Student: My target is a LppP/LprE family lipoprotein from Mycobacteriaceae, and my binder is an 80-residue minibinder.

Target: MSDAQGPGVEAADAAVAGLESLWGDPDLTWTAGQRGGSGDLTWVLAVIAQGTVSTPEHLLLFHRGVFVGTATEEPRPYTRVTDVTDDVVTVQYRWIIDEEPFAAPAGSGTVRYRVNVDGVTALDPPPWPPEHP

Starting design: SPYTEAQIRQRVAEAVPYAALSLDKYIPGMSDAEKNRFLDELKKRMMAAGDNPFAPDYPGKVRAAFLKLVPEFKKRLAAQ

Computed backbone of the complex, before any changes:
């Protein structure tokens, strides 16, 4: 009996276990956090158990229960799934712009991703500031 | 500098949370709100220090600032 809320526990745990350590630190362990999705597209948000509101998170994407990739190459803080429609997931990202507190980042933007057997394709550019010129 | 102010602020904001992941070892039992206040203060200090957040030695500078803030923050919490 399938659960419409996310991929199977074993598939999710295996995909999380395959993630590279955050910042190369083997003491920081990814764990499966929130999960969801509908139809052929399901997802798991991998989090660091000791993390805070601003700790990077990894969005893992599945097609028909099979892990096909992450939304971003590197994990991102403030990652939140806002919609899944057909084969497209919409993800909200936030970021610090100025001197605001970490709990209330001023930056906000979305990226849509198409998810299928071939992997994950971003349909919008990253909305956050680029790291290098 | 080849970096904009926005890039510098973003890089500092990304580096600070790493140092605070060990915070429970130094100040056990902090609430999420207290941890966020610690992070906010550490970010403020790193911005004020003016170090280049893209330099290879920046993680060490964040770590040094973190360790200095720990006893000061413990005292702050005890005074409340």
């Amino acid at each position: 009996m399938s659960d419409a809320q996310g991929p199977g526990v074993e598939a999710a745990d295996a995909a999380v276990a395959g993630l590279e350590s955050l910042w190369g630190d083997p003491d920081l362990t990814w764990t499966a956090g929130q999960r969801g999705g509908s139809g052929d597209l399901t997802w798991v948000l991998a989090v660091i158990a000791q993390g805070t509101v601003s700790t990077p998170e990894h969005l893992l994407l599945f097609h028909r229960g099979v892990f096909v990739g992450t939304a971003t190459e590197e994990p991102r803080p403030y990652t939140r799934v806002t919609d899944v429609t057909d084969d497209v997931v919409t993800v909200q990202y936030r970021w610090i712009i100025d001197e605001e507190p970490f709990a209330a980042p001023a930056g906000s933007g979305t990226v849509r991703y198409r998810v299928n057997v071939d992997g994950v394709t971003a349909l919008d550019p990253p909305p956050w500031p680029p790291e290098h010129p | 500098s080849p970096y904009t102010e926005a890039q510098i602020r973003q890089r500092v904001a990304e580096a600070v949370p790493y140092a605070a992941l060990s915070l429970d070892k130094y100040i056990p039992g902090m609430s999420d709100a207290e941890k966020n206040r610690f992070l906010d203060e550490l970010k403020k200090r790193m911005m004020a220090a003016g170090d280049n957040p893209f330099a290879p030695d920046y993680p060490g500078k964040v770590r040094a600032a973190f360790l200095k803030l720990v006893p000061e923050f413990k005292k702050r919490l005890a005074a409340q």

How does it sit?

Tutor: Two helices lie against target loops. On the first, A13, V16 and P17 touch target F102, while Y18 and L21 meet target W23 and L28. The second reaches target T52 and the stretch from E100 to F102. Every structure and outcome here is computed, with no experimental confirmation.

Student: Is it worth changing the binder's R to Y at position 9 and E to Q at position 14?

Tutor: Probably not; binding is predicted to fall sharply. On the first helix, Y9 hydrogen-bonds to target D98, replacing arginine's bond to the target I97 backbone. Q14 turns a like-charge encounter with target E131 into a hydrogen bond. Losing a positive charge beside acidic D98 may hurt, but the substitutions aren't separated.

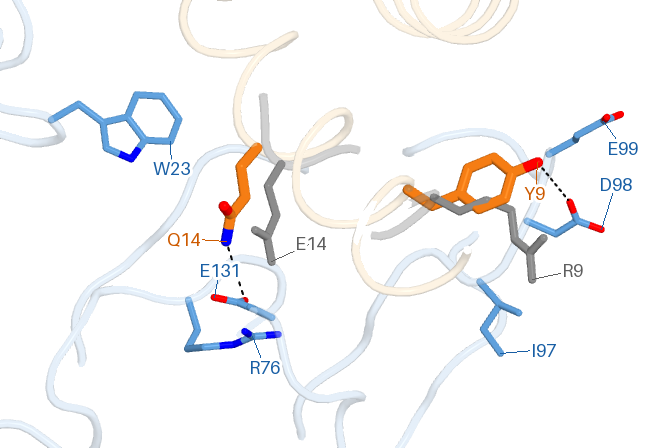
R to Y at position 9 and E to Q at position 14 near target I97, D98 and E131, with old side chains gray, new ones orange and target residues blue. Each close-up shows one of several predicted models, with close polar atoms joined by dashes; only those that persist from model to model count as bonds in the text.

Student: What happens with Q to Y at position 10 and N to G at position 36?

Tutor: Predicted binding drops steeply. Q10 only grazes target P129, and N36, on the second helix, grazes target T52, V53 and A103. The variant has no reliable placement. Glycine might loosen the helix, though either substitution could be responsible.

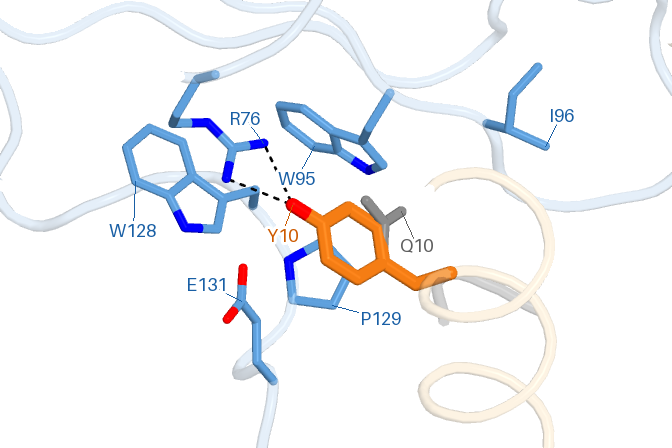
Q to Y at position 10, with target I96, P129 and E131.

Student: Is binding better after A to M at position 13, or not?

Tutor: No, it's predicted to be far worse. Methionine touches target I96 and F102 just as alanine does, while binder F54 loses target H132. Perhaps the longer side chain crowds a snug spot and shifts the binder.

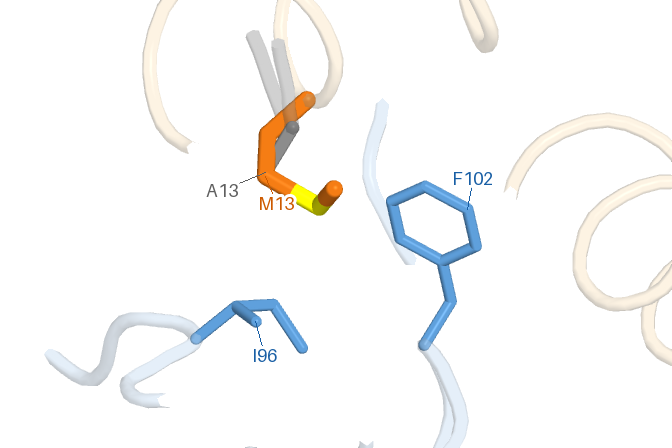
A to M at position 13, with target I96 and F102.

Student: Would it bind better or worse after P to V at position 17?

Tutor: Better, by prediction, so this becomes the working design. Valine keeps proline's contacts with target S54 and F102 and adds T55. Binder E14 now hydrogen-bonds to target W23, away from E131, though binder R9 loses its backbone bond to target I97. Valine restores a backbone NH within the helix, which may let it settle more comfortably.

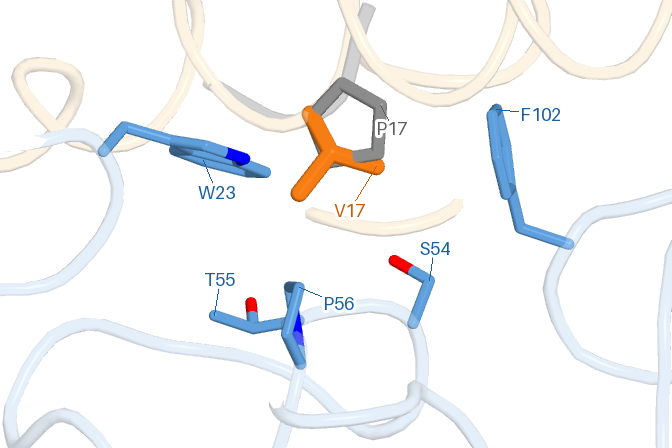
P to V at position 17, with target S54, T55 and F102.

Student: I need something at least as good as the working design. Does P to Y at position 2 clear that bar?

Tutor: No, it's predicted to fall short. Either residue in this terminal loop merely brushes target P133. Binder L21 and K35 lose touch with target T55 and T52, respectively, but nothing local explains why.

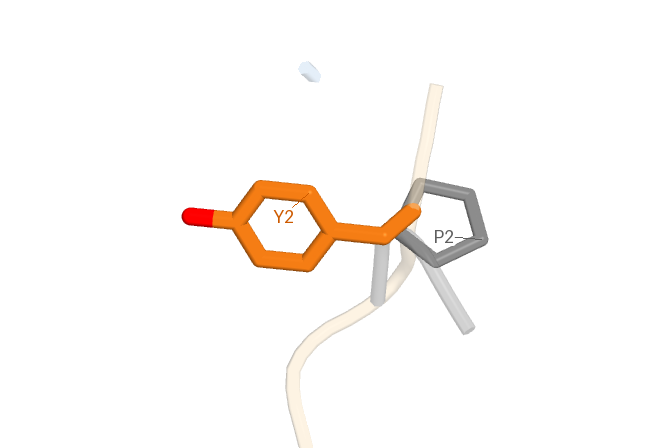
P to Y at position 2, with no target residue near enough to draw.

Student: Are Y to H at position 18 and N to D at position 52 worthwhile?

Tutor: Not for binding; little change is expected. The smaller histidine ring gives up target L28 but still rests on W23 and hydrogen-bonds to D25, which may be what matters. Binder position 52, in a loop, has no lasting target contact either way.

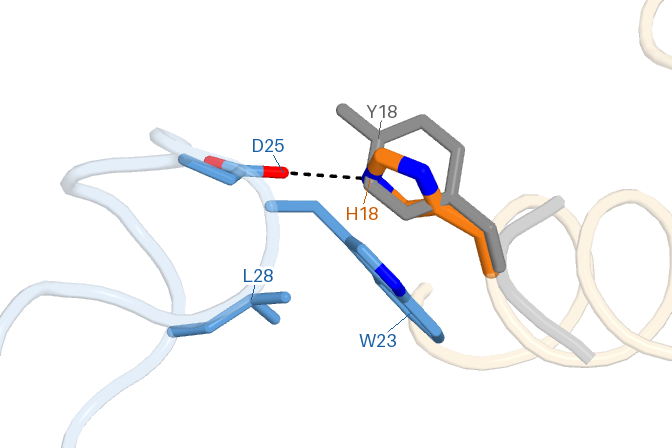
Y to H at position 18, with target W23, D25 and L28.

Student: Suppose I introduce E to G at position 14 and K to Y at position 43. What happens?

Tutor: Predicted binding stays put. Glycine loses glutamate's hydrogen bond and packing with target W23. On the second helix, Y43 keeps target F102, adds I96, and trades lysine's bond to the E100 backbone for one to the D98 backbone. A loss and a gain may be cancelling.

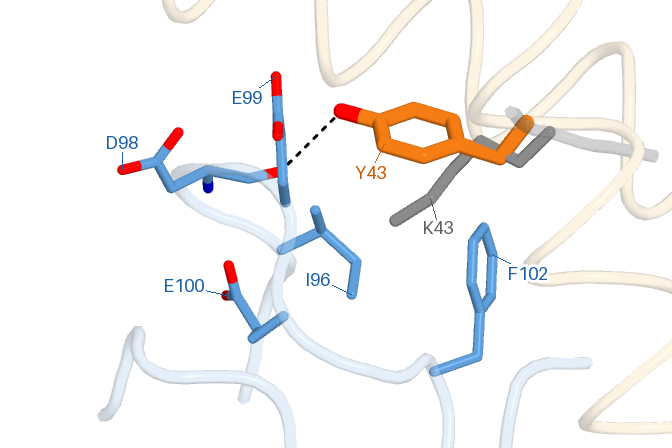
K to Y at position 43, with target I96, D98, E100 and F102.

Student: Does binding improve with R to E at position 9 and Y to T at position 18?

Tutor: No, the prediction is much worse, with no dependable pose. R9 forms a salt bridge with target D98, which glutamate would repel. Threonine also lacks the ring that lies against target W23. Either could matter.

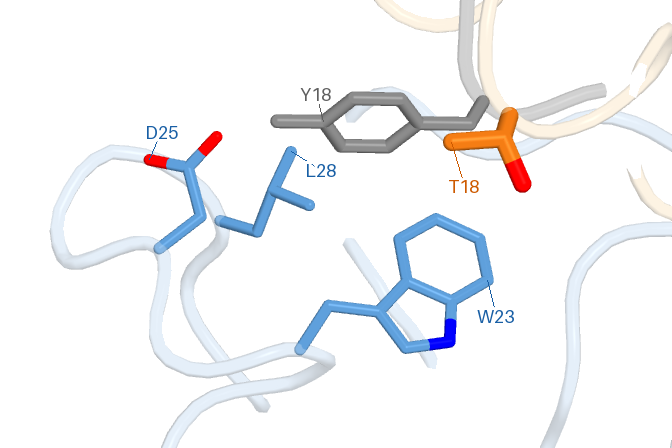
Y to T at position 18, with target W23, D25 and L28.

Student: Better or worse after E to A at position 14?

Tutor: Worse, the prediction says. Alanine hardly reaches target W23, where glutamate packs and hydrogen-bonds. Glycine loses those contacts too, so Y43 may be compensating in that earlier variant.

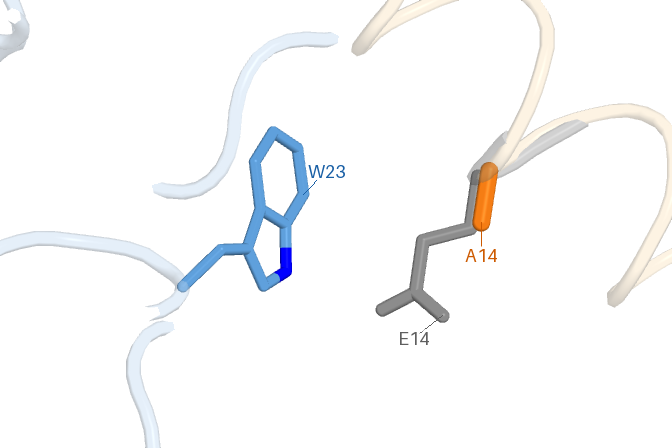
E to A at position 14, with target W23.

Student: Do P to W at position 2 and Y to L at position 3 at least match the working design?

Tutor: No, predicted binding falls short. Leucine keeps tyrosine's contact with target P133, while tryptophan finds no stable partner. Both aromatic replacements for P2 appear in poorer variants, but the contacts offer no clear cause.

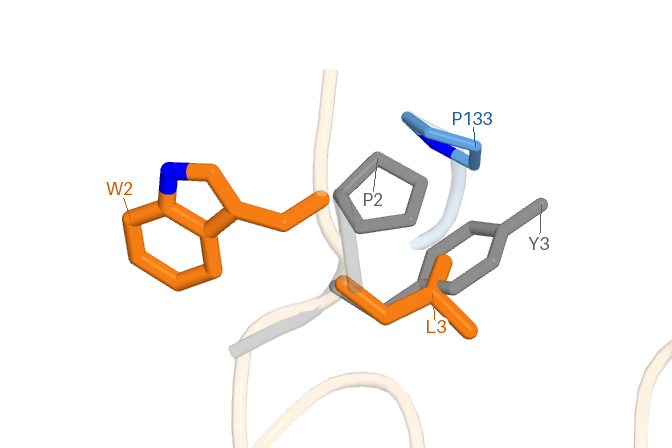
P to W at position 2 and Y to L at position 3, with target P133.

Student: I'm considering D to K at position 40 and K to M at position 43. Worth it?

Tutor: Probably not; a large loss of binding is predicted. D40 rests on target P101 and hydrogen-bonds to the F102 backbone; lysine bonds to the E99 backbone instead. M43 keeps target F102 but cannot replace lysine's bond to the E100 backbone. Together they plausibly loosen the grip on this loop.

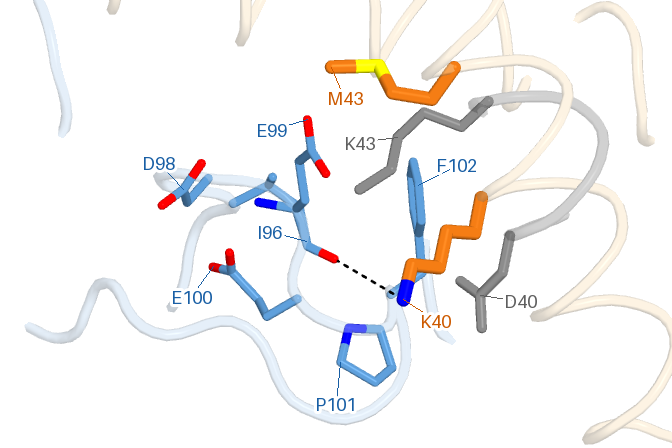
D to K at position 40 and K to M at position 43, with target E99, E100, P101 and F102.

Student: What do L to Y at position 21 and L to I at position 39 do to binding?

Tutor: It decreases greatly in the prediction, and the pose becomes uncertain. L21 nestles among target L28, Q50 and T55, where tyrosine may be too bulky. L39 touches target F102, and isoleucine branches closer to the backbone. Neither is isolated.

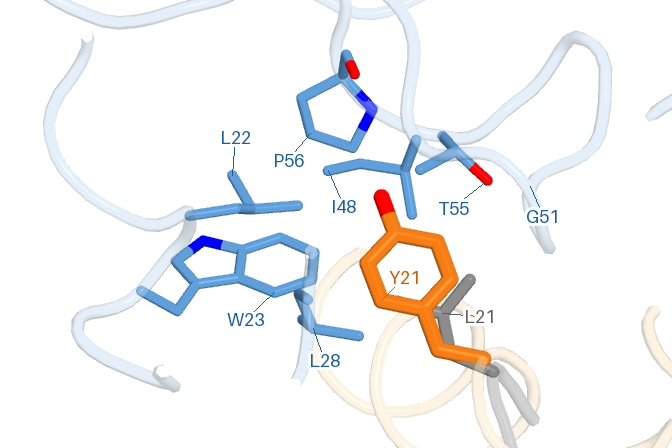
L to Y at position 21, overlaid on the earlier design's pose, with target W23, L28 and T55.

Student: Is binding better with Y to H at position 18 and L to E at position 39?

Tutor: Yes, it's predicted to be better, and both carry into the working design. H18 again holds target W23 and D25. E39 keeps leucine's contact with target F102 and adds a hydrogen bond to S54, while binder D32 and N36 engage target T52. Binder K43 loses its backbone bond. Since H18's earlier pairing is neutral, glutamate seems the likelier contributor, though it never appears alone.

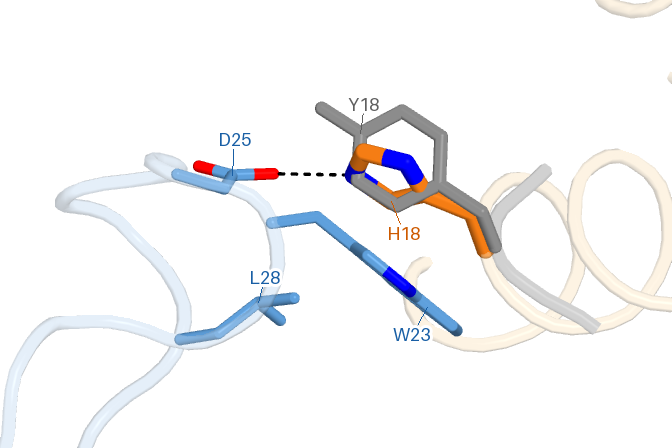
Y to H at position 18, with target W23, D25 and L28.

Student: Would Q to Y at position 10, by itself, be better or worse?

Tutor: Neither; predicted binding is similar. Both side chains lie against target E131. That casts suspicion on G36 in the earlier pair, although the surrounding design now differs.

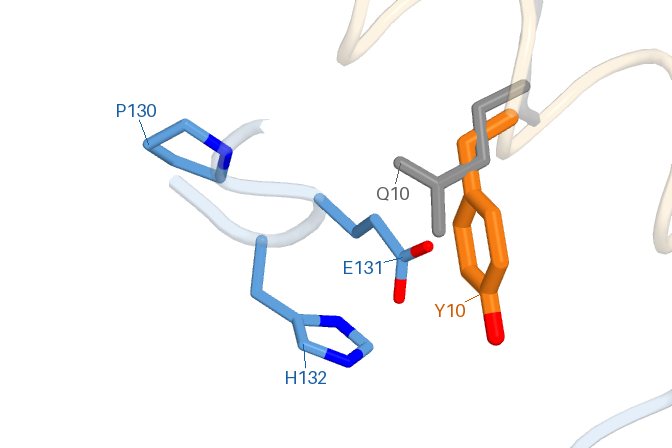
Q to Y at position 10, with target P130, E131 and H132.

Student: Does D to K at position 24 keep up with the working design?

Tutor: Yes, it's expected to match it, without displacing it. Aspartate, on the first helix, only skims target Q50, and lysine has no consistent partner, so charge here seems unimportant.

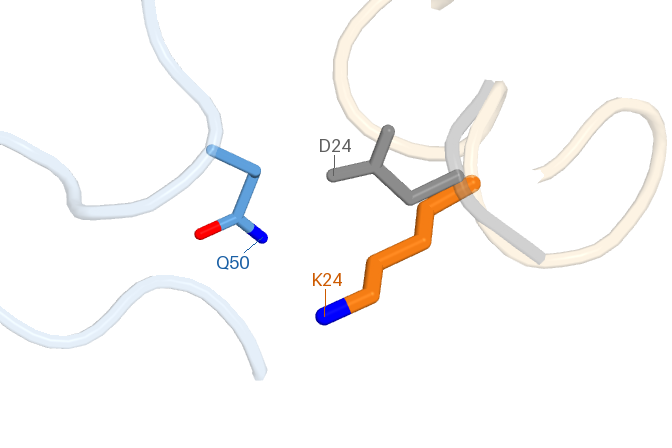
D to K at position 24, with target Q50.

Student: Is Q to E at position 7 worth making?

Tutor: Not for binding; no real change is expected. Glutamate loses glutamine's hydrogen bond to the target H132 backbone, and binder Y3 shifts from target P133 to H132. That bond near the target's chain end appears dispensable.

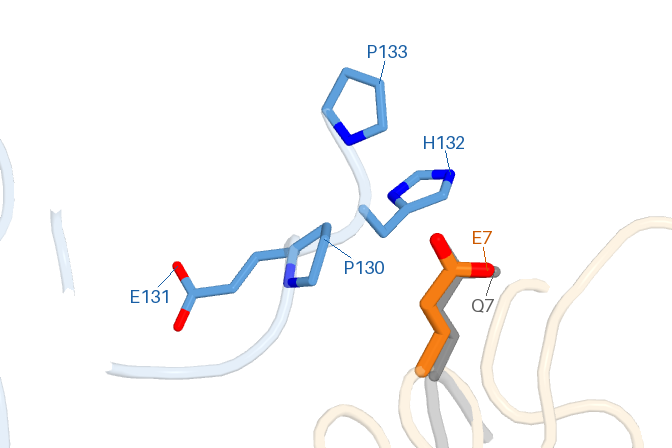
Q to E at position 7, with target H132 and P133.

Student: And if I introduce H to D at position 18?

Tutor: Predicted binding decreases. Aspartate still touches target W23 but loses the hydrogen bond to D25, and binder V17 slips off target W23 and T55. Tyrosine and histidine can donate that bond; aspartate normally cannot, and probably repels D25.

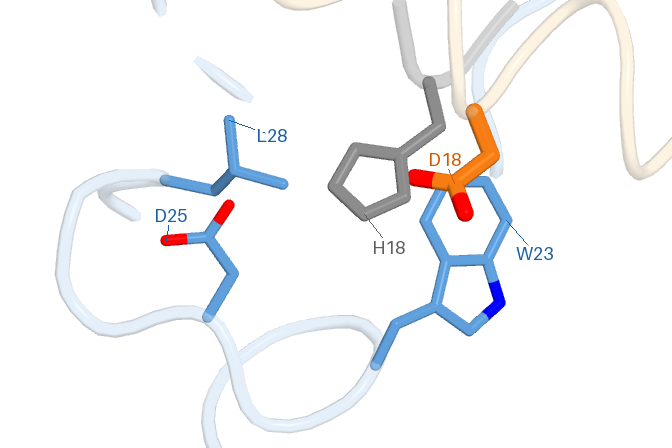
H to D at position 18, with target W23, D25 and L28.

Student: Which design is best overall?

Tutor: The one with P to V at position 17, Y to H at position 18 and L to E at position 39. It is predicted to bind far better than the start, with a confidently modelled interface.

Final design: SPYTEAQIRQRVAEAVVHAALSLDKYIPGMSDAEKNRFEDELKKRMMAAGDNPFAPDYPGKVRAAFLKLVPEFKKRLAAQ

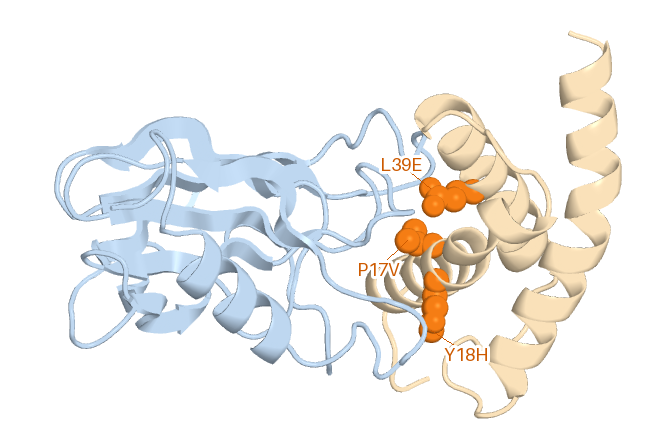
The final complex, with the target pale blue, the binder pale orange and side chains that differ from the start as orange spheres.

Student: So what does this target want from a binder?

Tutor: The predictions favor compact nonpolar side chains around target F102: alanine at binder position 13, and valine at 17, which also reaches target W23 and T55. They favor a hydrogen-bonding ring at 18 for target W23 and D25, and glutamate over alanine at 14. Glutamate at 39 seems to suit the spot where target F102 meets polar S54.

On evidence from paired substitutions only, keep binder R9 for target D98, L21 for target L28 and T55, N36 for target T52 and S54, and D40 for the target F102 backbone. Binder positions 7, 10 and 24 look tolerant. The predictions argue against methionine at 13, an acid at 18 and aromatic replacements for the binder's P2.